Designing a minibinder for a Bacteroidales Arm DNA-binding domain-containing protein

The target is an Arm DNA-binding domain-containing protein from Bacteroidales.

Target sequence: MATLKLTIFKAKVLKNGRHKIRVAVCHKRETSYIVTNFIIDSESQFKNGQVVKRPDASIMNTKLRNLLNEYQEALDSIKNPSLYDCSQLKNLIVHRCQSNTCPSFKEVSTTYVHIHQC

Starting binder sequence: DLRKMFKLFSMALNKFKVELLSLRLKVKNKDYKKFVIRNIREGQYFLDRLEDIIDDEGDEKEGLKLLDKIIKSMDRYYKETEKFQ

In silico complex, binder last:
Amino acid sequence: MATLKLTIFKAKVLKNGRHKIRVAVCHKRETSYIVTNFIIDSESQFKNGQVVKRPDASIMNTKLRNLLNEYQEALDSIKNPSLYDCSQLKNLIVHRCQSNTCPSFKEVSTTYVHIHQC
Amino acid sequence: DLRKMFKLFSMALNKFKVELLSLRLKVKNKDYKKFVIRNIREGQYFLDRLEDIIDDEGDEKEGLKLLDKIIKSMDRYYKETEKFQ
């Protein structure tokens, strides 16, 4: 059974000791990661799956819990997860959370070229 | 801005990976499969480096160069894919 949890990747350290919070997707005894946009000032601000030791910890934890719930709903919508390896399952979870109007690579590339080369 | 373009390209690459699950797993040409996998890895590598620049508030010019590399990598993919059609 695949599981989701909040974590930090201790080996990936941003400038000034900062860390991005990640969602770990555990499936078939492997782990894959979804990077979030939530950044903490040091690894000491993350304990037992929660943000601690900062003034906005409660607000940040609420937002992180909501994000985790969205990914959990996406995971639950996948009919037969056992057909996929861990990385594939993570990609499906992320895809299910994207808008139905997600542009193709060609569409994004064309838009970028028109904006920046003209 | 750089963050918006990063998000769009990341979403597009993820969509591409998912589409490959349902369609190209039936492709018998092993050289084409290797080519597709290499191009996905290359695109992801450049996006990971771009993310590092964005997260560390690095030089925007270096970020734009990485976006150009992502576009060139995918342009190569589309040109080479025509050879298998």
């Amino acid at each position: 059974m695949a599981t989701l949890k909040l974590t930090i990747f201790k080996a990936k350290v941003l400038k000034n000791g900062r860390h991005k919070i990640r969602v770990a997707v555990c499936h078939k005894r492997e782990t894959s990661y979804i990077v979030t946009n939530f950044i903490i000032d040091s690894e000491s601000q993350f304990k037992n799956g929660q943000v601690v030791k900062r003034p906005d910890a409660s607000i940040m934890n609420t937002k992180l819990r909501n994000l985790l719930n969205e990914y959990q709903e996406a995971l639950d919508s996948i009919k037969n997860p056992s057909l996929y390896d861990c990385s594939q399952l993570k990609n499906l979870i992320v895809h299910r959370c994207q808008s139905n109007t997600c542009p193709s690579f060609k569409e994004v590339s064309t838009t970028y070229v028109h904006i920046h080369q003209c | 801005d750089l963050r918006k373009m990063f998000k769009l390209f990341s979403m597009a690459l993820n969509k591409f990976k998912v589409e490959l699950l349902s369609l190209r797993l039936k492709v018998k040409n092993k050289d084409y499969k290797k080519f597709v996998i290499r191009n996905i890895r290359e695109g992801q590598y450049f996006l990971d480096r771009l993310e590092d620049i964005i997260d560390d508030e690095g030089d925007e010019k270096e970020g734009l160069k990485l976006l150009d590399k992502i576009i060139k990598s995918m342009d190569r993919y589309y040109k080479e894919t025509e050879k298998f059609q």

Nothing here was measured: every structure and every effect on binding is a computed prediction.

Trial 1. Problem: If the starting binder acquires L21I + D56N, which way does predicted binding move? Solution: Upward, most likely. In the binder's first helix, Ile21 keeps leucine's nonpolar contacts with target Tyr84, Gln88 and Leu92. In a binder loop, Asn56 gives up aspartate's salt bridge to target Arg18, keeps a hydrogen bond to the backbone of target Lys15 and gains contact with target Leu14. Binder Glu57 now pairs with that lysine, which may offset the lost bridge. Neither mutation can be credited alone, and both enter the baseline, the best design so far.

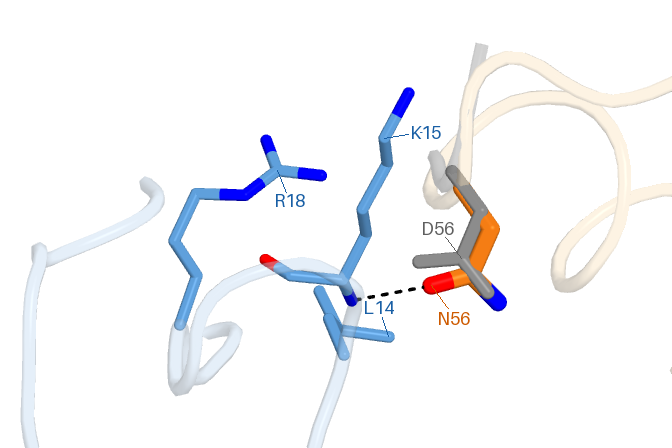
D56N near target Leu14, Lys15 and Arg18, with the old side chain gray, the new one orange and target residues blue. Each close-up shows one of several predicted models, with close polar atoms joined by dashes; a bond that most other predictions lack is treated as absent in the text.

Trial 2. Problem: Is E51L + D68S predicted to help, hurt or be neutral? Solution: It helps. In the binder's second helix, Glu51 has a salt bridge to target Lys20 and touches Val35, whereas Leu51 only grazes target Lys90. In the third helix, Ser68 drops aspartate's faint contact with target Tyr112. These losses do not explain the gain. A shift in the fit might, since binder Arg24 now hydrogen-bonds to the backbone of target Leu83 and binder Leu25 reaches target Tyr84. Both mutations join the baseline.

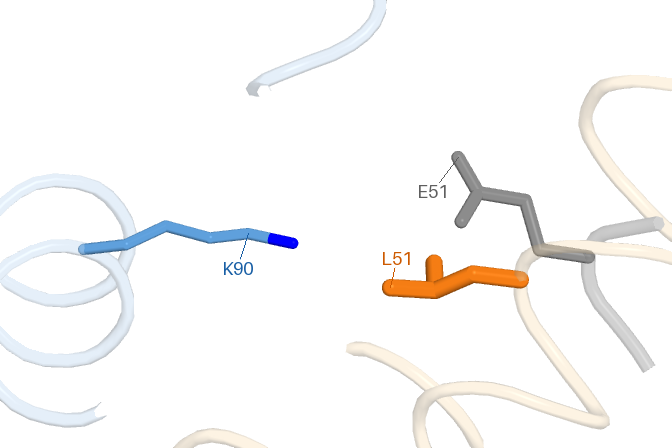
E51L near target Lys90, with the old binder laid onto the new pose.

Trial 3. Problem: What is the verdict on I71M + D75E: tighter, looser or the same predicted binding? Solution: About the same. In the binder's third helix, Ile71 rests against target Phe105, and the longer Met71 reaches Tyr112 as well. Binder position 75 has no lasting contact with either acidic side chain. Exchanging one nonpolar residue for another seems tolerated beside these rings, but the baseline stays.

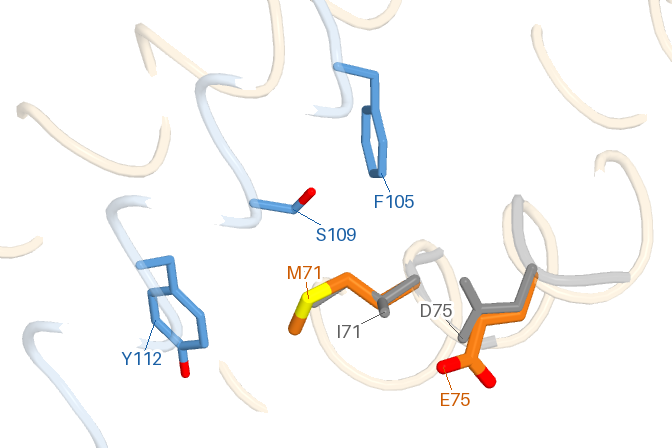
I71M + D75E with target Phe105, Ser109 and Tyr112.

Trial 4. Problem: Suppose the baseline takes on V27L + I71M + Y78E; where does predicted binding go? Solution: Probably nowhere. Binder loop position 27 stays clear of the target, and Met71 again spans target Phe105 and Tyr112. In the third helix, Glu78 loses tyrosine's contact with target Lys106 and forms no salt bridge there, although binder Asp55 gains one with target Lys20. Opposite charges evidently need not pair just because they are placed nearby. The baseline is unchanged.

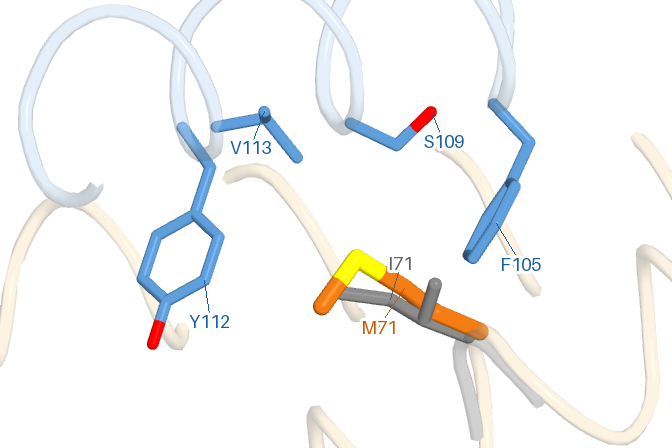
I71M with target Phe105, Ser109, Tyr112 and Val113.

Trial 5. Problem: How does K15M + Y78R rate in prediction: helpful, harmful or neutral? Solution: Harmful. In the binder's first helix, Met15 still lies against target His95 and Cys102, but it cannot make lysine's hydrogen bond to the Cys102 backbone. Binder Arg78 loses the contact with target Lys106. That contact also vanished in trial 4 without net cost, so the missing hydrogen bond or a positive charge near Lys106 is a likelier cause. Neither mutation is kept.

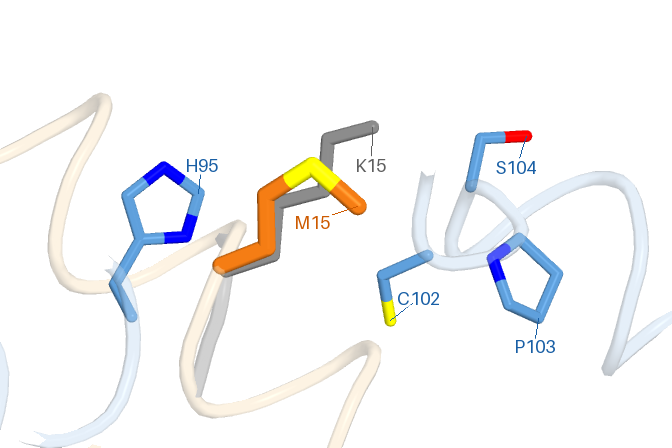
K15M with target His95, Cys102, Pro103 and Ser104.

Trial 6. Problem: Is binding expected to be tighter, looser or the same with K7Q + A12V + L64M? Solution: Tighter. In the binder's first helix, Val12 retains alanine's contacts with target Phe105 and Val108 and adds Pro103. In the third helix, Met64 settles against target Tyr112, which leucine only brushed. Binder position 7 stays out of contact, while binder Met5 gains target Thr111 and Ile115. Fuller coverage of this nonpolar surface plausibly outweighs the losses, which include the hydrogen bond from binder Lys15 to target Cys102. All three mutations carry forward.

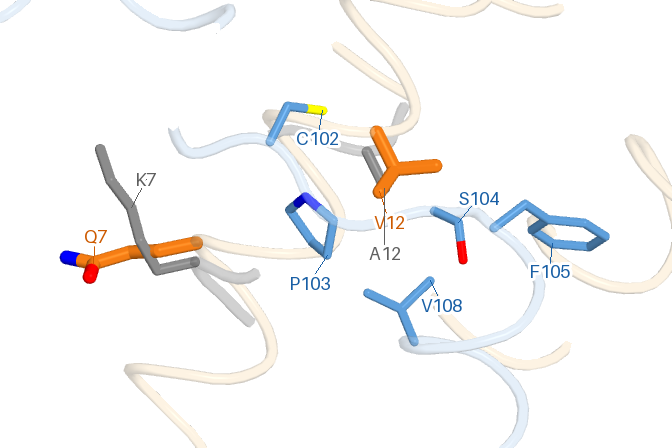
A12V + K7Q with target Cys102, Pro103, Ser104, Phe105 and Val108.

Trial 7. Problem: With F9Q + E57M added to the baseline, in which direction does predicted binding move? Solution: Sharply downward. In the baseline, Phe9 of the binder's first helix covers target Val108 and Tyr112, while binder loop residue Glu57 touches target Leu14 and forms a salt bridge with Arg18. The variant cannot be placed reliably on the target, so its contacts are unknown. A polar amide on a greasy patch and the removal of a paired charge could both contribute. The baseline stands.

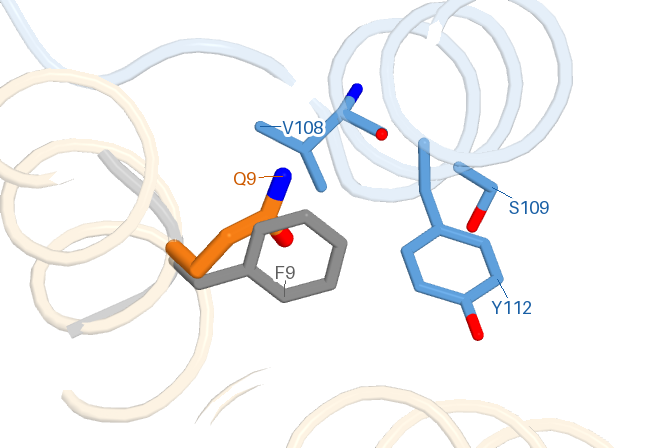
F9Q with target Val108, Ser109 and Tyr112, the variant laid onto the earlier design's pose.

Trial 8. Problem: Should I40H + D52N help, hurt or leave predicted binding alone? Solution: It hurts badly. Both sites lie in the binder's second helix. His40 loses isoleucine's slight contact with target Gln88, and Asn52 trades aspartate's salt bridge to target Lys12 for a glancing touch of Leu14. Binder Asn14 and Lys17 also lose hydrogen bonds to target Asn91. Neutralizing the acid may unsettle the wider fit, though His40 could share the blame. Both mutations are dropped.

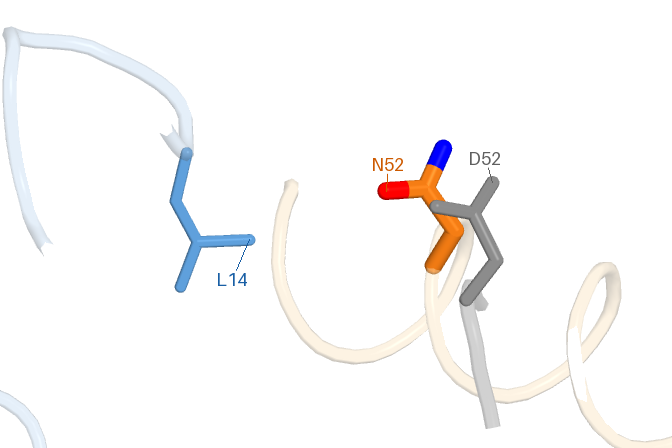
D52N near target Leu14, with the old binder laid onto the new pose.

Trial 9. Problem: Does K17D + V18Q + M64Q give tighter, looser or similar predicted binding? Solution: Much looser. In the baseline's first helix, Lys17 hydrogen-bonds to target Asn91, and Val18 nestles among target Asn91, Leu92 and His95. Binder Met64 leans on target Tyr112. No dependable arrangement emerges for the variant. Reversing a charge while making two nonpolar sites polar probably disturbs separate parts of the interface at once. The baseline is retained.

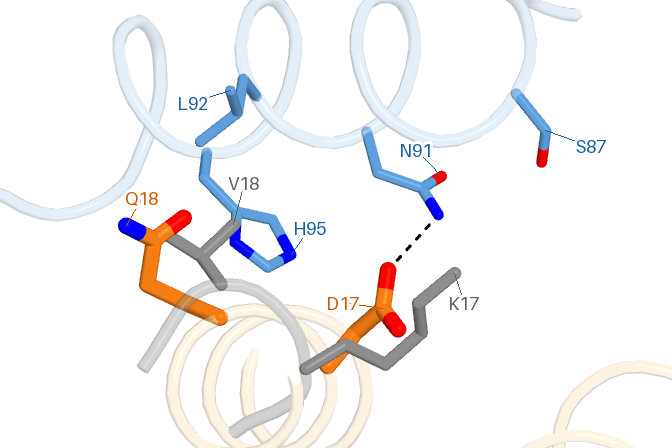
V18Q + K17D with target Ser87, Asn91, Leu92 and His95.

Trial 10. Problem: If the baseline gains M11T + E57W, which way is binding expected to go? Solution: Far downward. In the binder's first helix, Met11 stretches across target Gln98, Thr101 and Cys102, and the shorter Thr11 misses Thr101. Binder Trp57 keeps neither of glutamate's contacts, with target Leu14 and Arg18. Binder Asn14 also loses its hydrogen bond to the target Asn91 side chain. Shorter reach and lost charge are both plausible causes, and the variant is set aside.

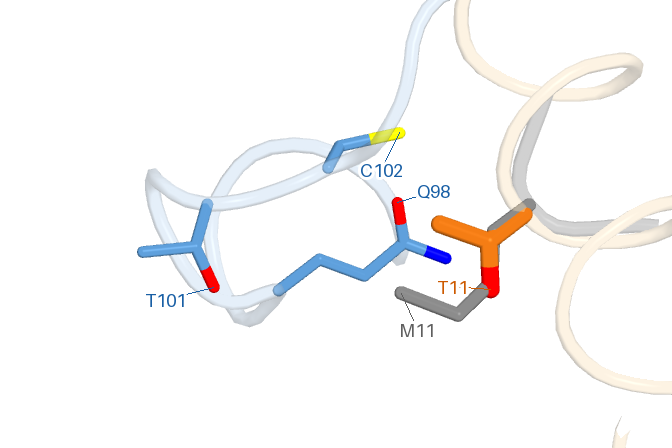
M11T with target Gln98, Thr101 and Cys102.

Trial 11. Problem: Is I21H + I54S helpful, harmful or neutral for predicted binding? Solution: Very harmful. Binder Ile21 sits against target Tyr84 and Gln88, while Ile54 in the binder's second helix just skims target Lys20. The variant yields no trustworthy complex. A polar ring may fit poorly where leucine and isoleucine both sit well, and serine might weaken the binder's own helix. The baseline does not change.

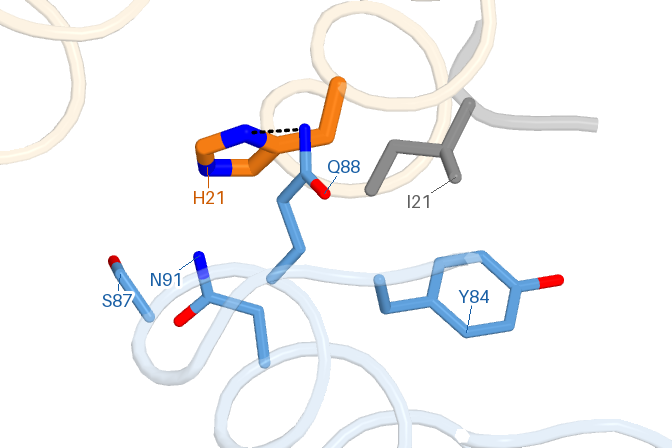
I21H with target Tyr84, Ser87, Gln88 and Asn91.

Trial 12. Problem: What is the predicted verdict on F9N + D55P + I71K: tighter, looser or the same? Solution: Far looser. In the baseline, binder Phe9 and Ile71 together cover target Phe105, Val108 and Tyr112. Binder Asp55, ending the second helix, touches target Val35 and hydrogen-bonds through its backbone to target Lys20. The variant's position on the target is unresolved. Asparagine and lysine likely suit the nonpolar patch poorly, and proline could distort the backbone. None of these is adopted.

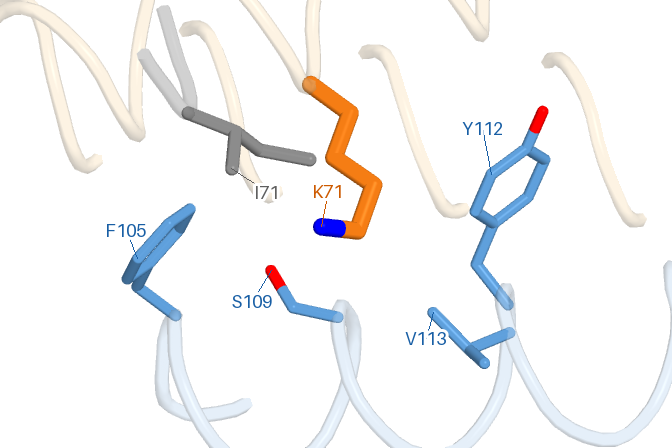
I71K with target Phe105, Ser109, Tyr112 and Val113.

Trial 13. Problem: Were the baseline to acquire D55V + L67V, where would predicted binding head? Solution: Steeply downward. Binder Asp55 lies by target Lys20 and Val35, and Leu67 in the third helix presses against target Tyr112. With no reliable placement, the valines' contacts cannot be read. Valine removes an acid from a basic neighborhood at 55 and shortens the reach at 67. Its branching close to the backbone also tends to disfavor helices. The baseline holds.

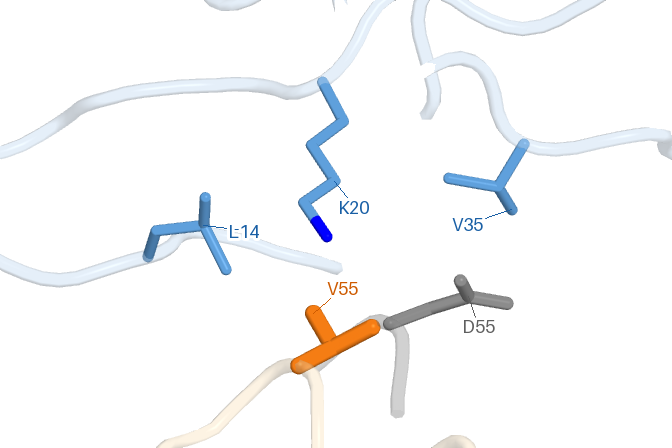
D55V with target Leu14, Lys20 and Val35, the variant laid onto the earlier design's pose.

Trial 14. Problem: Does F9M + I21V + L47A help, hurt or prove neutral in prediction? Solution: It is roughly neutral. Binder Met9 keeps target Val108 but loses Tyr112, and binder Val21 keeps target Tyr84 and Gln88. In the second helix, Ala47 gives up leucine's marginal contact with target Asn91. Set beside trials 7, 11 and 12, this suggests that nonpolar character matters more than exact shape at 9 and 21. The baseline remains.

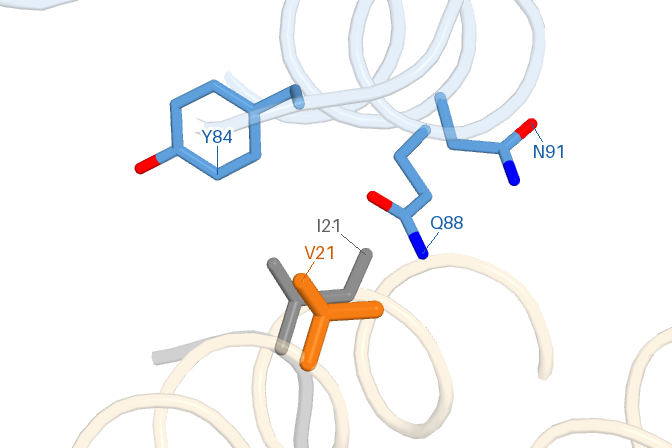
I21V with target Tyr84, Gln88 and Asn91.

Trial 15. Problem: Tighter, looser or the same: what is predicted for R24T + E57D + M74Q? Solution: Looser. In the binder's first helix, Thr24 loses arginine's hydrogen bond to the backbone of target Leu83. Binder Asp57 keeps its charge yet loses target Leu14 and Arg18, which suggests that glutamate's length matters too. In the third helix, Gln74 touches target Phe105 as methionine does, but binder Asp75 and Tyr78 lose contact with that ring. The causes cannot be separated, and nothing carries forward.

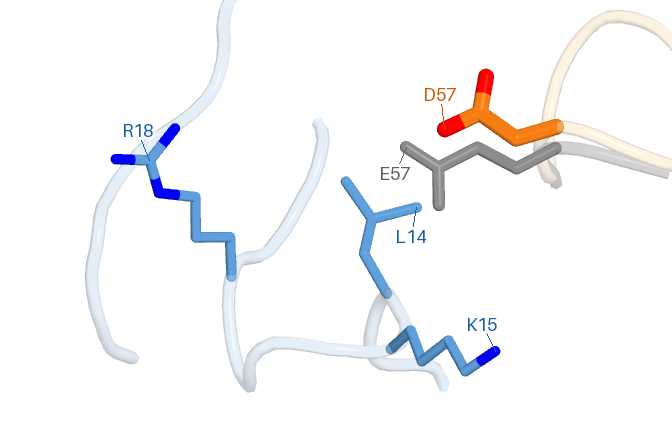
E57D with target Leu14, Lys15 and Arg18.

Trial 16. Problem: If L2F + I21N + L51D enters the baseline, how does predicted binding move? Solution: Strongly downward. At the start of the binder's first helix, Phe2 meets target Ile115 as leucine does. Binder Asn21 gains a hydrogen bond to target Gln88 but leaves Tyr84, and binder Asp51 makes no lasting contact. Binder Asn14 and Lys17 lose hydrogen bonds to target Asn91. The new bond seems a poor trade for nonpolar contact at 21, though the other mutations may contribute. The baseline is kept.

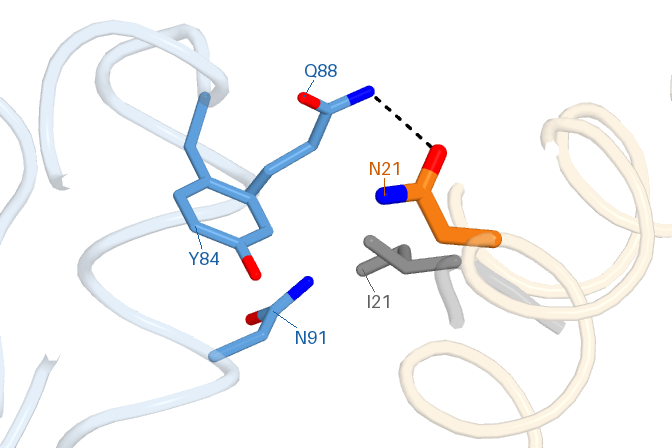
I21N with target Tyr84, Gln88 and Asn91.

Trial 17. Problem: Is K15M + M64D expected to help, hurt or be neutral? Solution: It hurts greatly. In the baseline, binder Lys15 lies along target His95 and Cys102, and binder Met64 rests on target Tyr112. The variant has no credible placement. K15M appeared with a milder decline in trial 5, so a charge beside the Tyr112 ring is a reasonable suspect, although the baselines differ. Neither mutation is retained.

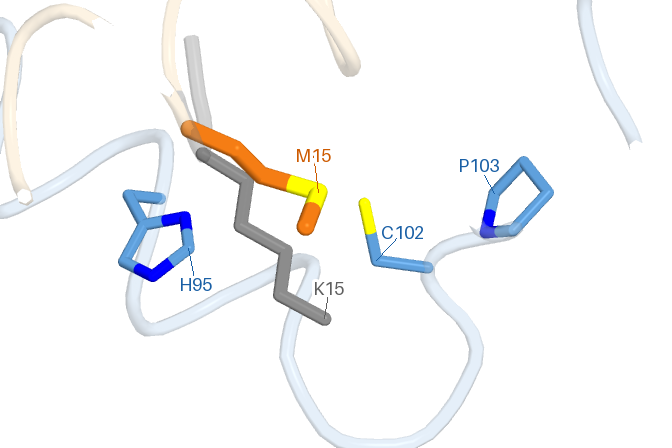
K15M with target His95, Cys102 and Pro103.

The best design overall is the baseline from trial 6, carrying K7Q + A12V + L21I + E51L + D56N + L64M + D68S. Its interface is modelled with confidence, and it is predicted to bind far better than the starting binder.

Final binder sequence: DLRKMFQLFSMVLNKFKVELISLRLKVKNKDYKKFVIRNIREGQYFLDRLLDIIDNEGDEKEGMKLLSKIIKSMDRYYKETEKFQ

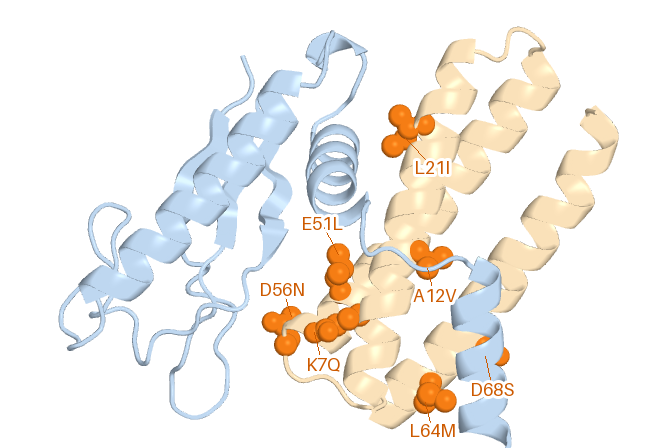
The whole final complex, with the target pale blue, the binder pale orange and side chains that differ from the start as orange spheres.

What does this target want? Every trial combined mutations, so preferences at single positions are inferences. The predictions favor nonpolar coverage of target Pro103, Phe105, Val108, Tyr112 and Ile115, supplied by binder Leu2, Met5, Leu8, Phe9, Val12, Met64, Leu67, Ile71 and Met74. Methionine appears tolerated at 9 and 71.

Along the binder's first helix, they favor a long Met11 by target Thr101, Lys15 by target His95 and Cys102, Val18 by target Leu92, and an aliphatic residue at 21 by target Tyr84. Binder Asn14 and Lys17 supply hydrogen bonds to target Asn91, and Arg24 to the backbone of target Leu83. Facing the target's basic loop, they favor binder Asp52 for Lys12, Asp55 near Lys20 and the full length of Glu57 for Arg18.

The predictions argue against polar or charged replacements at binder positions 9, 18, 21, 64 and 71, against shortening 11 or 67, and against replacing the acids at 52, 55 and 57.